Fitting a nanobody to a Bacillales glucosaminidase-like protein

How does a small antibody domain hold on to a surface that mixes aromatic rings, polar amides and charges? Burying nonpolar groups is generally favorable, but every polar group taken out of water needs a new partner. That was the problem at this patch of helices and loops on a mannosyl-glycoprotein endo-beta-N-acetylglucosamidase-like domain-containing protein from Bacillales.

The target sequence, possibly a single domain, was: MNLELTNPSILGPTRLSPEQMNLFVQSVNPHAIELATHYVAFGQYYGIRGDIAFAQALLETNYFRFTGIVQPEQNNYAGIGATGPGNPGAFFQTAEEGVLAHLQHLFAYAATEHLPSDYPLVDPRFHLVQRGSAPTWTALNGKWAVPGTTYGQTILNLYDRISKA

The starting nanobody was: EVQLVESGGGVVQPGGSLRLSCAASGFLVSNNAMYWYRQAAGIERELIASIFPSGITYYVDSVKGRFTISRDNSENTMYLQMNSLRAEDTGLYYCAAYVLLDWWQPEKYWGQGTLVTVSS

Computed backbone of the complex, before any changes:
């Protein structure tokens, strides 16, 4: 197997602390909602890099400013179901559910194993994903984001900034 | 009360094998992410292996192919089978878990450590 040093797997242990992740986003957006603990917790539970998923959420929401089509009251940090003006995507009743859905959606792309069942399935598009079709962050290109030709690379560049802050 | 108790450390020659155990109480090993770390003298603890509720495992490159993490859910115990041991594997081995006692707020728990010495 040929490992690329700049293209980590979506599956793996979360490495950054919630404190480091929250401090980074607050240095850019002082009003940012504090979600890092949820990303670490659900990342550890699903075996997903919750720290890189957090970087994905920052990209998707412009550091939790919500300057695109997804609105803050949706609690949708991953753009699930958002396809353009007039289609702002899924609505989750709580921030926790929104983070949970984000990690479940990543699990659908990254793994073929059964979704562990201690939390309910809240990702409404989980079953639309071809299971295991994106094992790495750059494999999300053209799948999570369309055309999204540099989507995974952009996530990883942001993660690198968080890890060095 | 959450507790993690390691056992199975000892002195072994290069090329030898050991099996470490981590007995858990206060939570189910099947439902929580479980980890093995090691700490050589003078350096920070290093994560070396993980097992997740799904059964997915992760290994750092330095142990991949030589070490196997596993669990026995009926005994509520995690294991680390260490084969082809090298002098560089010497250190204090810790098990750890992220446990969701409050359903939204995880806490990380550590065992006491078990010493592995690989020497001729």
């Amino acid at each position: 197997m040929n490992l690329e040093l700049t293209n980590p797997s979506i599956l793996g242990p979360t490495r950054l602390s919630p404190e480091q992740m929250n401090l980074f986003v607050q240095s850019v957006n002082p009003h940012a909602i504090e979600l890092a603990t949820h990303y670490v917790a659900f990342g550890q539970y699903y075996g997903i890099r919750g720290d890189i998923a957090f970087a994905q959420a920052l990209l998707e929401t412009n550091y939790f400013r919500f300057t695109g089509i997804v609105q803050p009251e949706q609690n949708n940090y991953a753009g699930i179901g958002a396809t353009g003006p007039g289609n702002p995507g899924a609505f989750f009743q709580t921030a926790e559910e929104g983070v949970l859905a984000h990690l479940q959606h990543l699990f659908a792309y990254a793994a073929t194993e059964h979704l562990p069942s201690d939390y309910p399935l809240v990702d409404p598009r989980f079953h639309l994903v071809q299971r295991g079709s994106a094992p790495t962050w750059t494999a999300l290109n053209g799948k999570w984001a369309v055309p999204g030709t540099t989507y995974g690379q952009t996530i990883l560049n942001l993660y690198d900034r968080i890890s060095k802050a | 009360e959450v507790q993690l108790v390691e056992s199975g450390g000892g002195v072994v020659q290069p090329g030898g094998s050991l099996r470490l155990s981590c007995a858990a109480s206060g939570f189910l090993v099947s439902n929580n992410a479980m980890y093995w770390y090691r700490q050589a003298a003078g350096i920070e603890r290093e994560l070396i292996a993980s097992i997740f509720p799904s059964g997915i495992t992760y290994y750092v490159d330095s142990v991949k192919g030589r070490f196997t993490i596993s669990r026995d859910n009926s005994e509520n115990t995690m294991y680390l089978q260490m084969n082809s041991l090298r002098a560089e594997d010497t250190g204090l081995y810790y098990c750890a878990a992220y446990v969701l006692l409050d359903w939204w707020q995880p806490e990380k728990y550590w065992g006491q450590g078990t010493l592995v010495t690989v020497s001729s």

Numbering runs sequentially along each chain, without an antibody scheme. Every structure and effect on binding here was computed, so take them as presumably reasonable guesses rather than measurements.

Trial 1 was Pro53Val, in the binder's CDR2 loop, and it gave a large predicted loss. The proline had rested against target Tyr45, and with valine the nanobody could not be placed reliably. The two residues are similar in size, so proline's ring and its restraint on the backbone may have mattered.

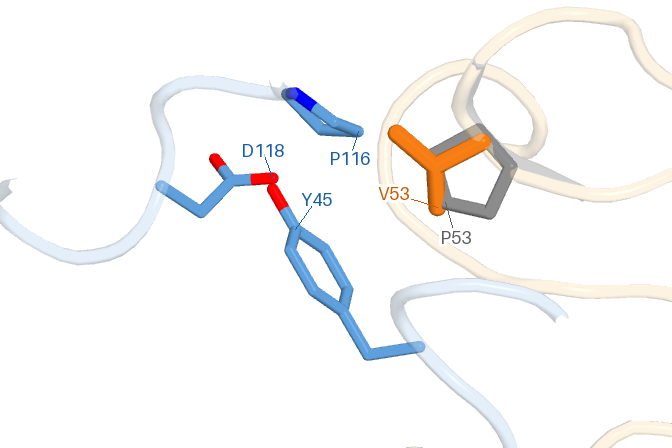
Pro53Val laid onto the earlier pose, with the old side chain gray, the new one orange, and target Tyr45, Pro116 and Asp118 blue. Only one of the repeated predictions is pictured each time, with dashes for its possible hydrogen bonds; the text counts only contacts that most of the models share.

Trial 2 made Tyr98Arg in CDR3, and predicted affinity was much lower. The tyrosine had lain against target Gln44, whereas the variant had no trustworthy binding geometry. A flat ring plausibly covered that glutamine better than a flexible, charged chain could.

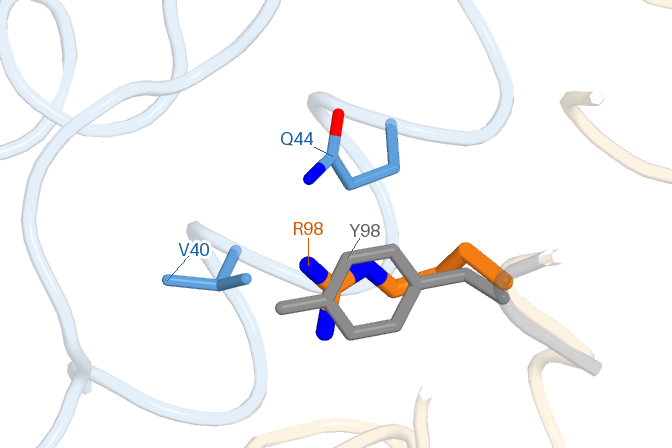
Tyr98Arg laid onto the earlier pose, with target Val40 and Gln44.

With Phe52Trp in CDR2, trial 3 was expected to be a far weaker binder. Phenylalanine had fitted against target Pro13, Gln44 and Gly47, but tryptophan left the complex uncertain. Its double ring was perhaps too bulky for a spot so near the target's backbone.

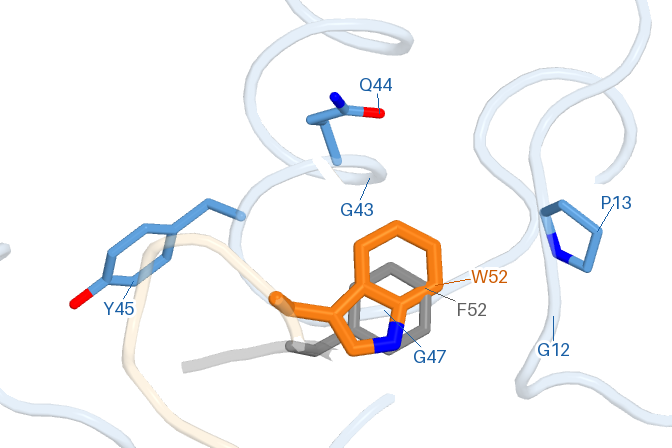
Phe52Trp among target Pro13, Gln44, Tyr45 and Gly47.

Trial 4 made Asn31Arg in CDR1, and the predicted effect was positive. Asparagine had simply touched target Asp118. Arginine kept that contact and added a salt bridge, and this pairing of opposite charges was the likely source of the gain. The variant became the current lead.

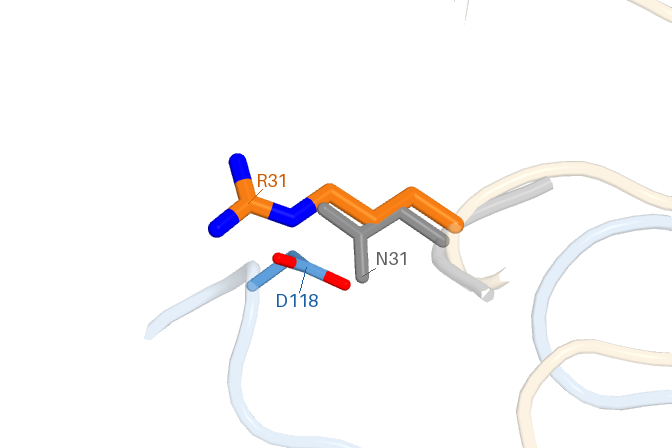
Asn31Arg beside target Asp118.

Pro53Phe, in trial 5, had a strongly negative predicted effect. In the current lead, the proline met target Tyr45 and Pro116; with phenylalanine, no convincing arrangement emerged. A small and a large hydrophobic replacement had now both fared badly, suggesting that nonpolar character alone was insufficient.

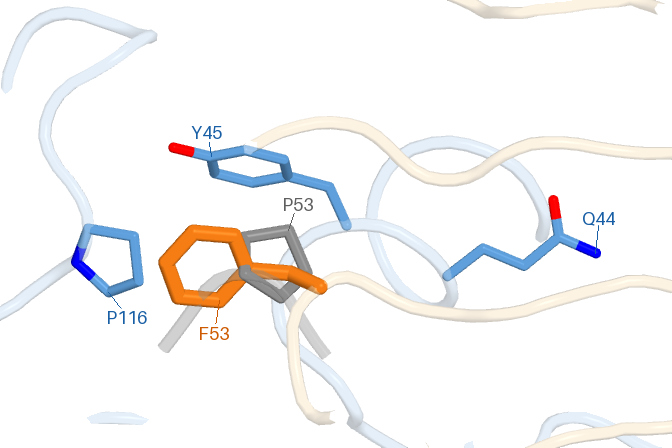
Pro53Phe with target Gln44, Tyr45 and Pro116.

Trial 6 reversed a charge with Arg31Glu, for a large predicted loss. The salt bridge gave way to a carboxylate close to the like charge of target Asp118. Binder Trp103 picked up a contact with target Glu96, but that apparently could not offset turning attraction into repulsion.

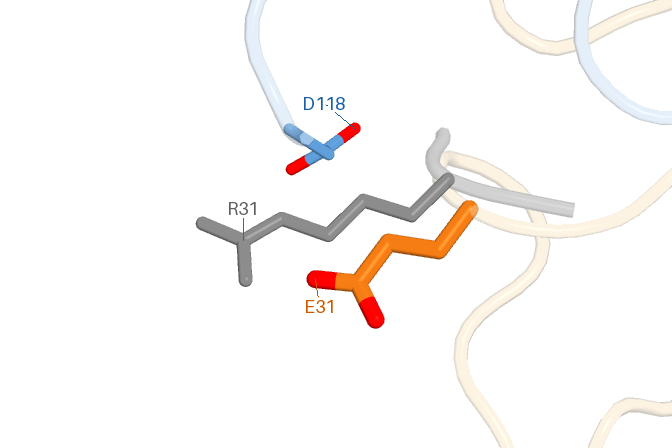
Arg31Glu beside target Asp118.

Trial 7 made Ser54Ala in CDR2, and predicted affinity was higher. Both residues sat against target Phe107 and Pro116, while elsewhere binder Trp103 gained contact with target Glu96. Those two nonpolar neighbors offer a hydroxyl little to bond with, so a plain methyl was probably cheaper to bury. The current lead now carried Asn31Arg + Ser54Ala.

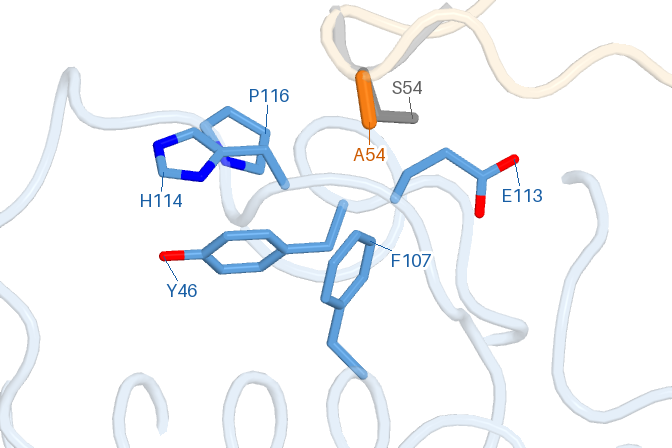
Ser54Ala among target Tyr46, Phe107, Glu113 and Pro116.

Phe52Gln, in trial 8, was expected to be a much weaker binder. The ring had covered target Gly12, Pro13, Gln44 and Gly47, and the glutamine variant found no dependable placement. A flexible amide presumably could not replace that flat, nonpolar face.

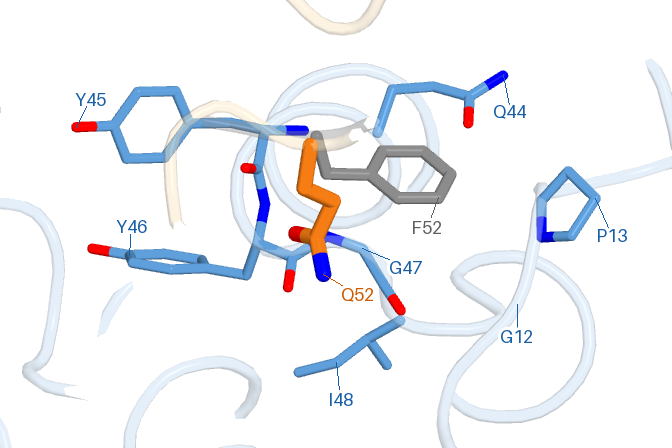
Phe52Gln laid onto the earlier pose, with target Gly12, Pro13, Gln44 and Gly47.

Trial 9 combined Tyr58Asn + Tyr98Trp + Trp103Tyr, and predicted affinity was far lower. In CDR2, Asn58 touched target Gly12 and Pro13 but lacked tyrosine's hydrogen bond to target Arg15. In CDR3, Trp98 kept target Gln44 and lost Val40, while Tyr103 hydrogen-bonded to target Glu96 but gave up Phe42 and Tyr119. Binder Ala54 gained a backbone hydrogen bond to target Tyr45. The lost interactions may have outweighed the new ones, though no single edit could be blamed.

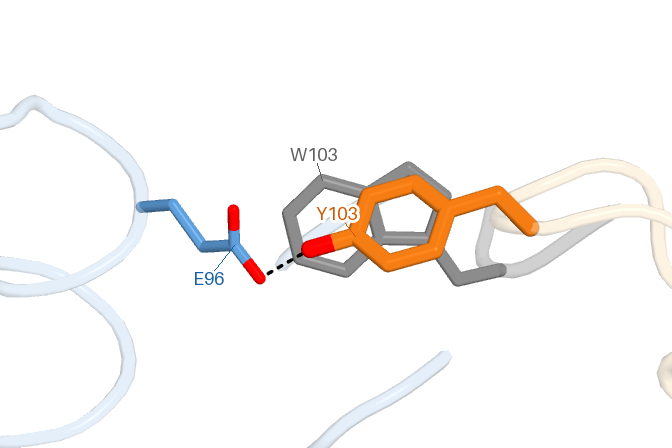
Trp103Tyr beside target Glu96, with the old binder laid onto the new pose.

Trial 10, Leu28Thr + Asn32Tyr + Phe52Tyr, gave a predicted loss. Neither CDR1 position, 28 or 32, held a steady target contact before or after. Tyr52 stayed on target Gln44 and Gly47 but left Gly12 and Pro13. Binder Arg31 also lost its salt bridge to target Asp118, so the neighboring edits may have shifted CDR1, although this trial could not separate the three.

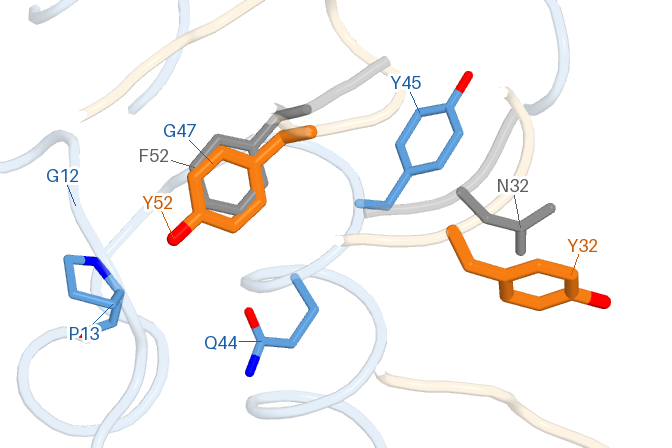
Phe52Tyr and Asn32Tyr with target Gly12, Pro13, Gln44 and Gly47.

Pro106Thr, in trial 11, left predicted affinity about the same. This CDR3 proline had touched target Thr37 and Ala41, and threonine kept only Ala41. Some packing elsewhere disappeared, while binder Trp103 gained a backbone hydrogen bond to target Tyr119. These changes may have cancelled, and the current lead stayed as it was.

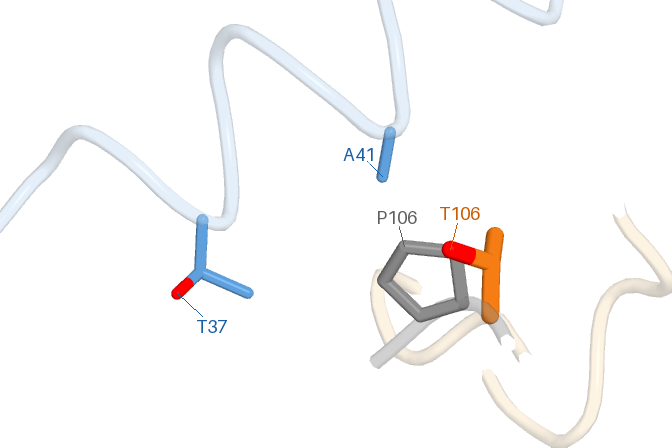
Pro106Thr beside target Thr37 and Ala41.

Trial 12 applied Tyr98Arg to the current lead, and the predicted effect was strongly negative. Tyrosine had contacted target Val40 and Gln44; arginine kept only Gln44, adding a hydrogen bond to it. Meanwhile binder Tyr35 lost its own bond to that glutamine, and binder Ala54 came away from target Phe107. The new polar contact seemed a poor exchange for the ring.

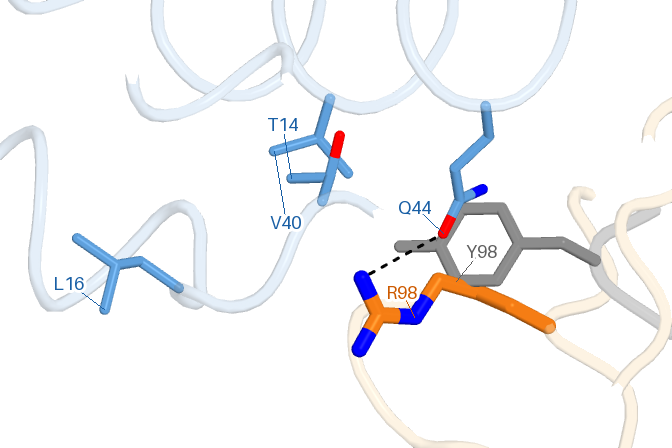
Tyr98Arg with target Thr14, Leu16, Val40 and Gln44.

Trial 13 joined Tyr35Gln + Pro53Met + Pro106Glu, one edit in each CDR, for a large predicted loss. The original residues had supplied a hydrogen bond to target Gln44 and packing against target Tyr45, Thr37 and Ala41. The variant's structure was too uncertain to read contacts from. Earlier trials made binder position 53 a suspect, but the other edits could have contributed.

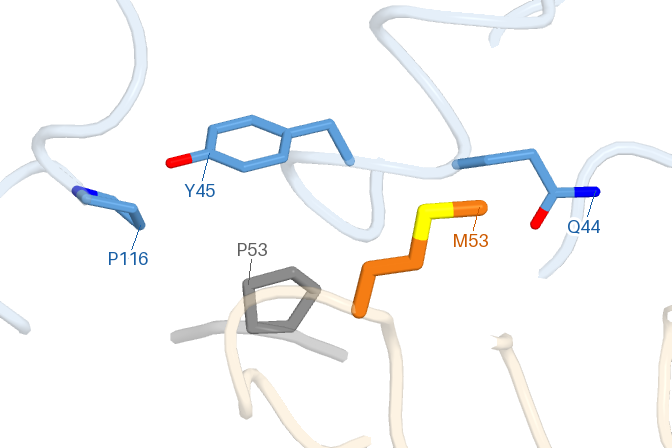
Pro53Met with target Gln44, Tyr45 and Pro116.

Trial 14 made Phe52Tyr alone, and the predicted effect was roughly neutral. The ring retained target Gln44 and Gly47 while leaving Gly12 and Pro13, and binder Trp104 reached target Phe42. The edit was not kept, but its tolerance suggested that the loss in trial 10 had involved the CDR1 edits.

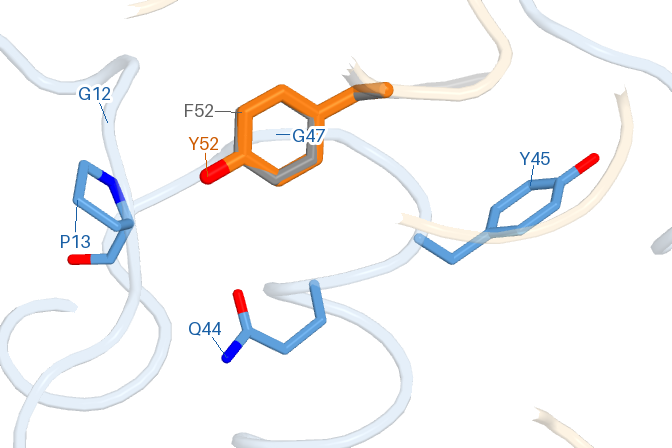
Phe52Tyr among target Gly12, Pro13, Gln44 and Gly47.

With Phe52Tyr + Gln105Arg + Pro106Thr, trial 15 was expected to be a stronger binder. Tyr52 again kept only target Gln44 and Gly47, while Thr106 lost target Thr37 and merely grazed Ala41. Binder Trp103 left target Glu96 and gained the backbone hydrogen bond to Tyr119. Position 105, in CDR3, had no persistent target contact as either residue.

The contacts did not explain this gain. Since the other two edits had each been neutral alone, Arg105 or the combination may have been responsible, but Gln105Arg was not isolated. All three passed into the current lead.

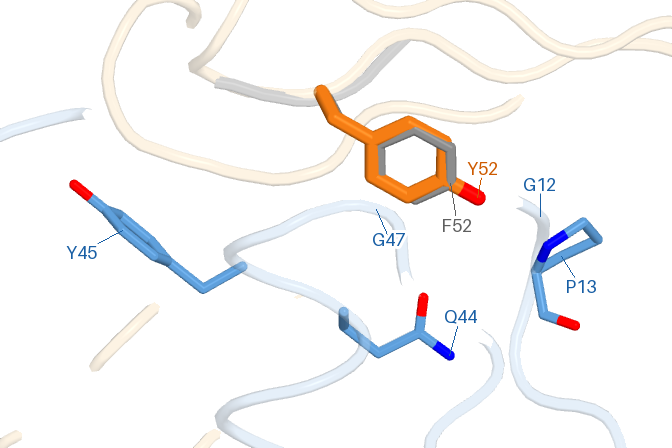
Phe52Tyr with target Pro13, Gln44, Tyr45 and Gly47.

Trial 16 made Tyr52Thr, and predicted affinity was much lower. Where the ring had pressed against target Gln44 and Gly47, threonine only brushed the stretch from Gln44 to Gly47, and binder Pro53 lost target Pro116. The short side chain probably left the space underfilled.

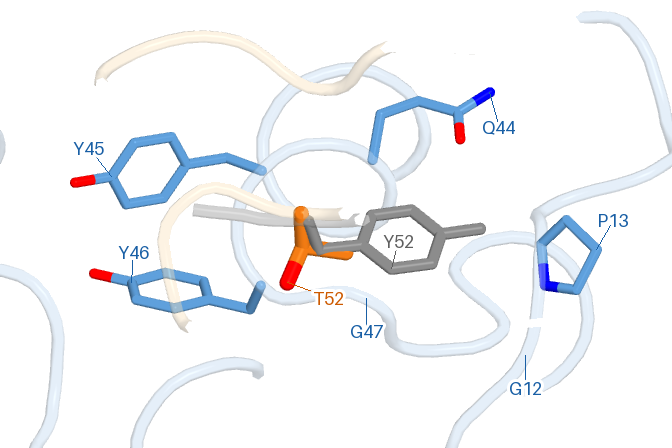
Tyr52Thr among target Gln44, Tyr45, Tyr46 and Gly47.

The best design overall was that of trial 15, carrying Asn31Arg + Phe52Tyr + Ser54Ala + Gln105Arg + Pro106Thr. Its interface was modelled with confidence, and it was expected to be a far stronger binder than the start.

Its sequence was: EVQLVESGGGVVQPGGSLRLSCAASGFLVSRNAMYWYRQAAGIERELIASIYPAGITYYVDSVKGRFTISRDNSENTMYLQMNSLRAEDTGLYYCAAYVLLDWWRTEKYWGQGTLVTVSS

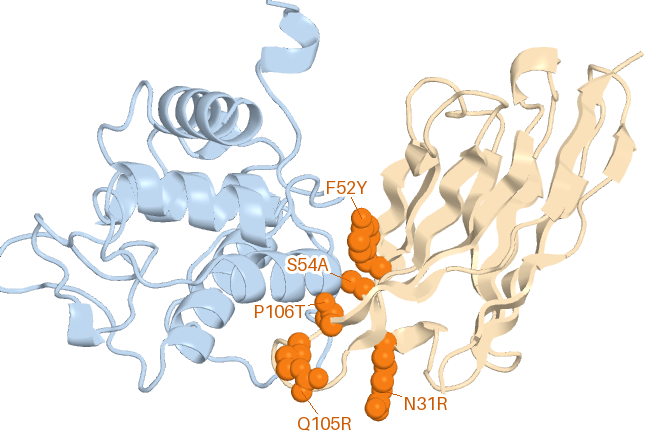
The final complex, with the target pale blue, the binder pale orange, and side chains that differ from the start as orange spheres.

So what did this target want from a binder? The predictions favored a closely fitted CDR2: phenylalanine or tyrosine at 52 against target Gln44 and Gly47, proline at 53 against target Tyr45, and alanine over serine at 54 beside target Phe107 and Pro116. In the other loops, they favored arginine at 31 opposite target Asp118 and tyrosine at 98 on target Gln44. Binder Tyr58 and Trp103 also carried contacts, though they were changed only in combination, and binder position 106 accepted either proline or threonine.

The predictions argued against a negative charge at binder position 31, arginine at 98, replacing the proline at 53, and either an oversized ring or a smaller polar side chain at 52. Overall, they favored rings of matching size, a small nonpolar group beside the nonpolar patch, and a positive charge facing the target's aspartate.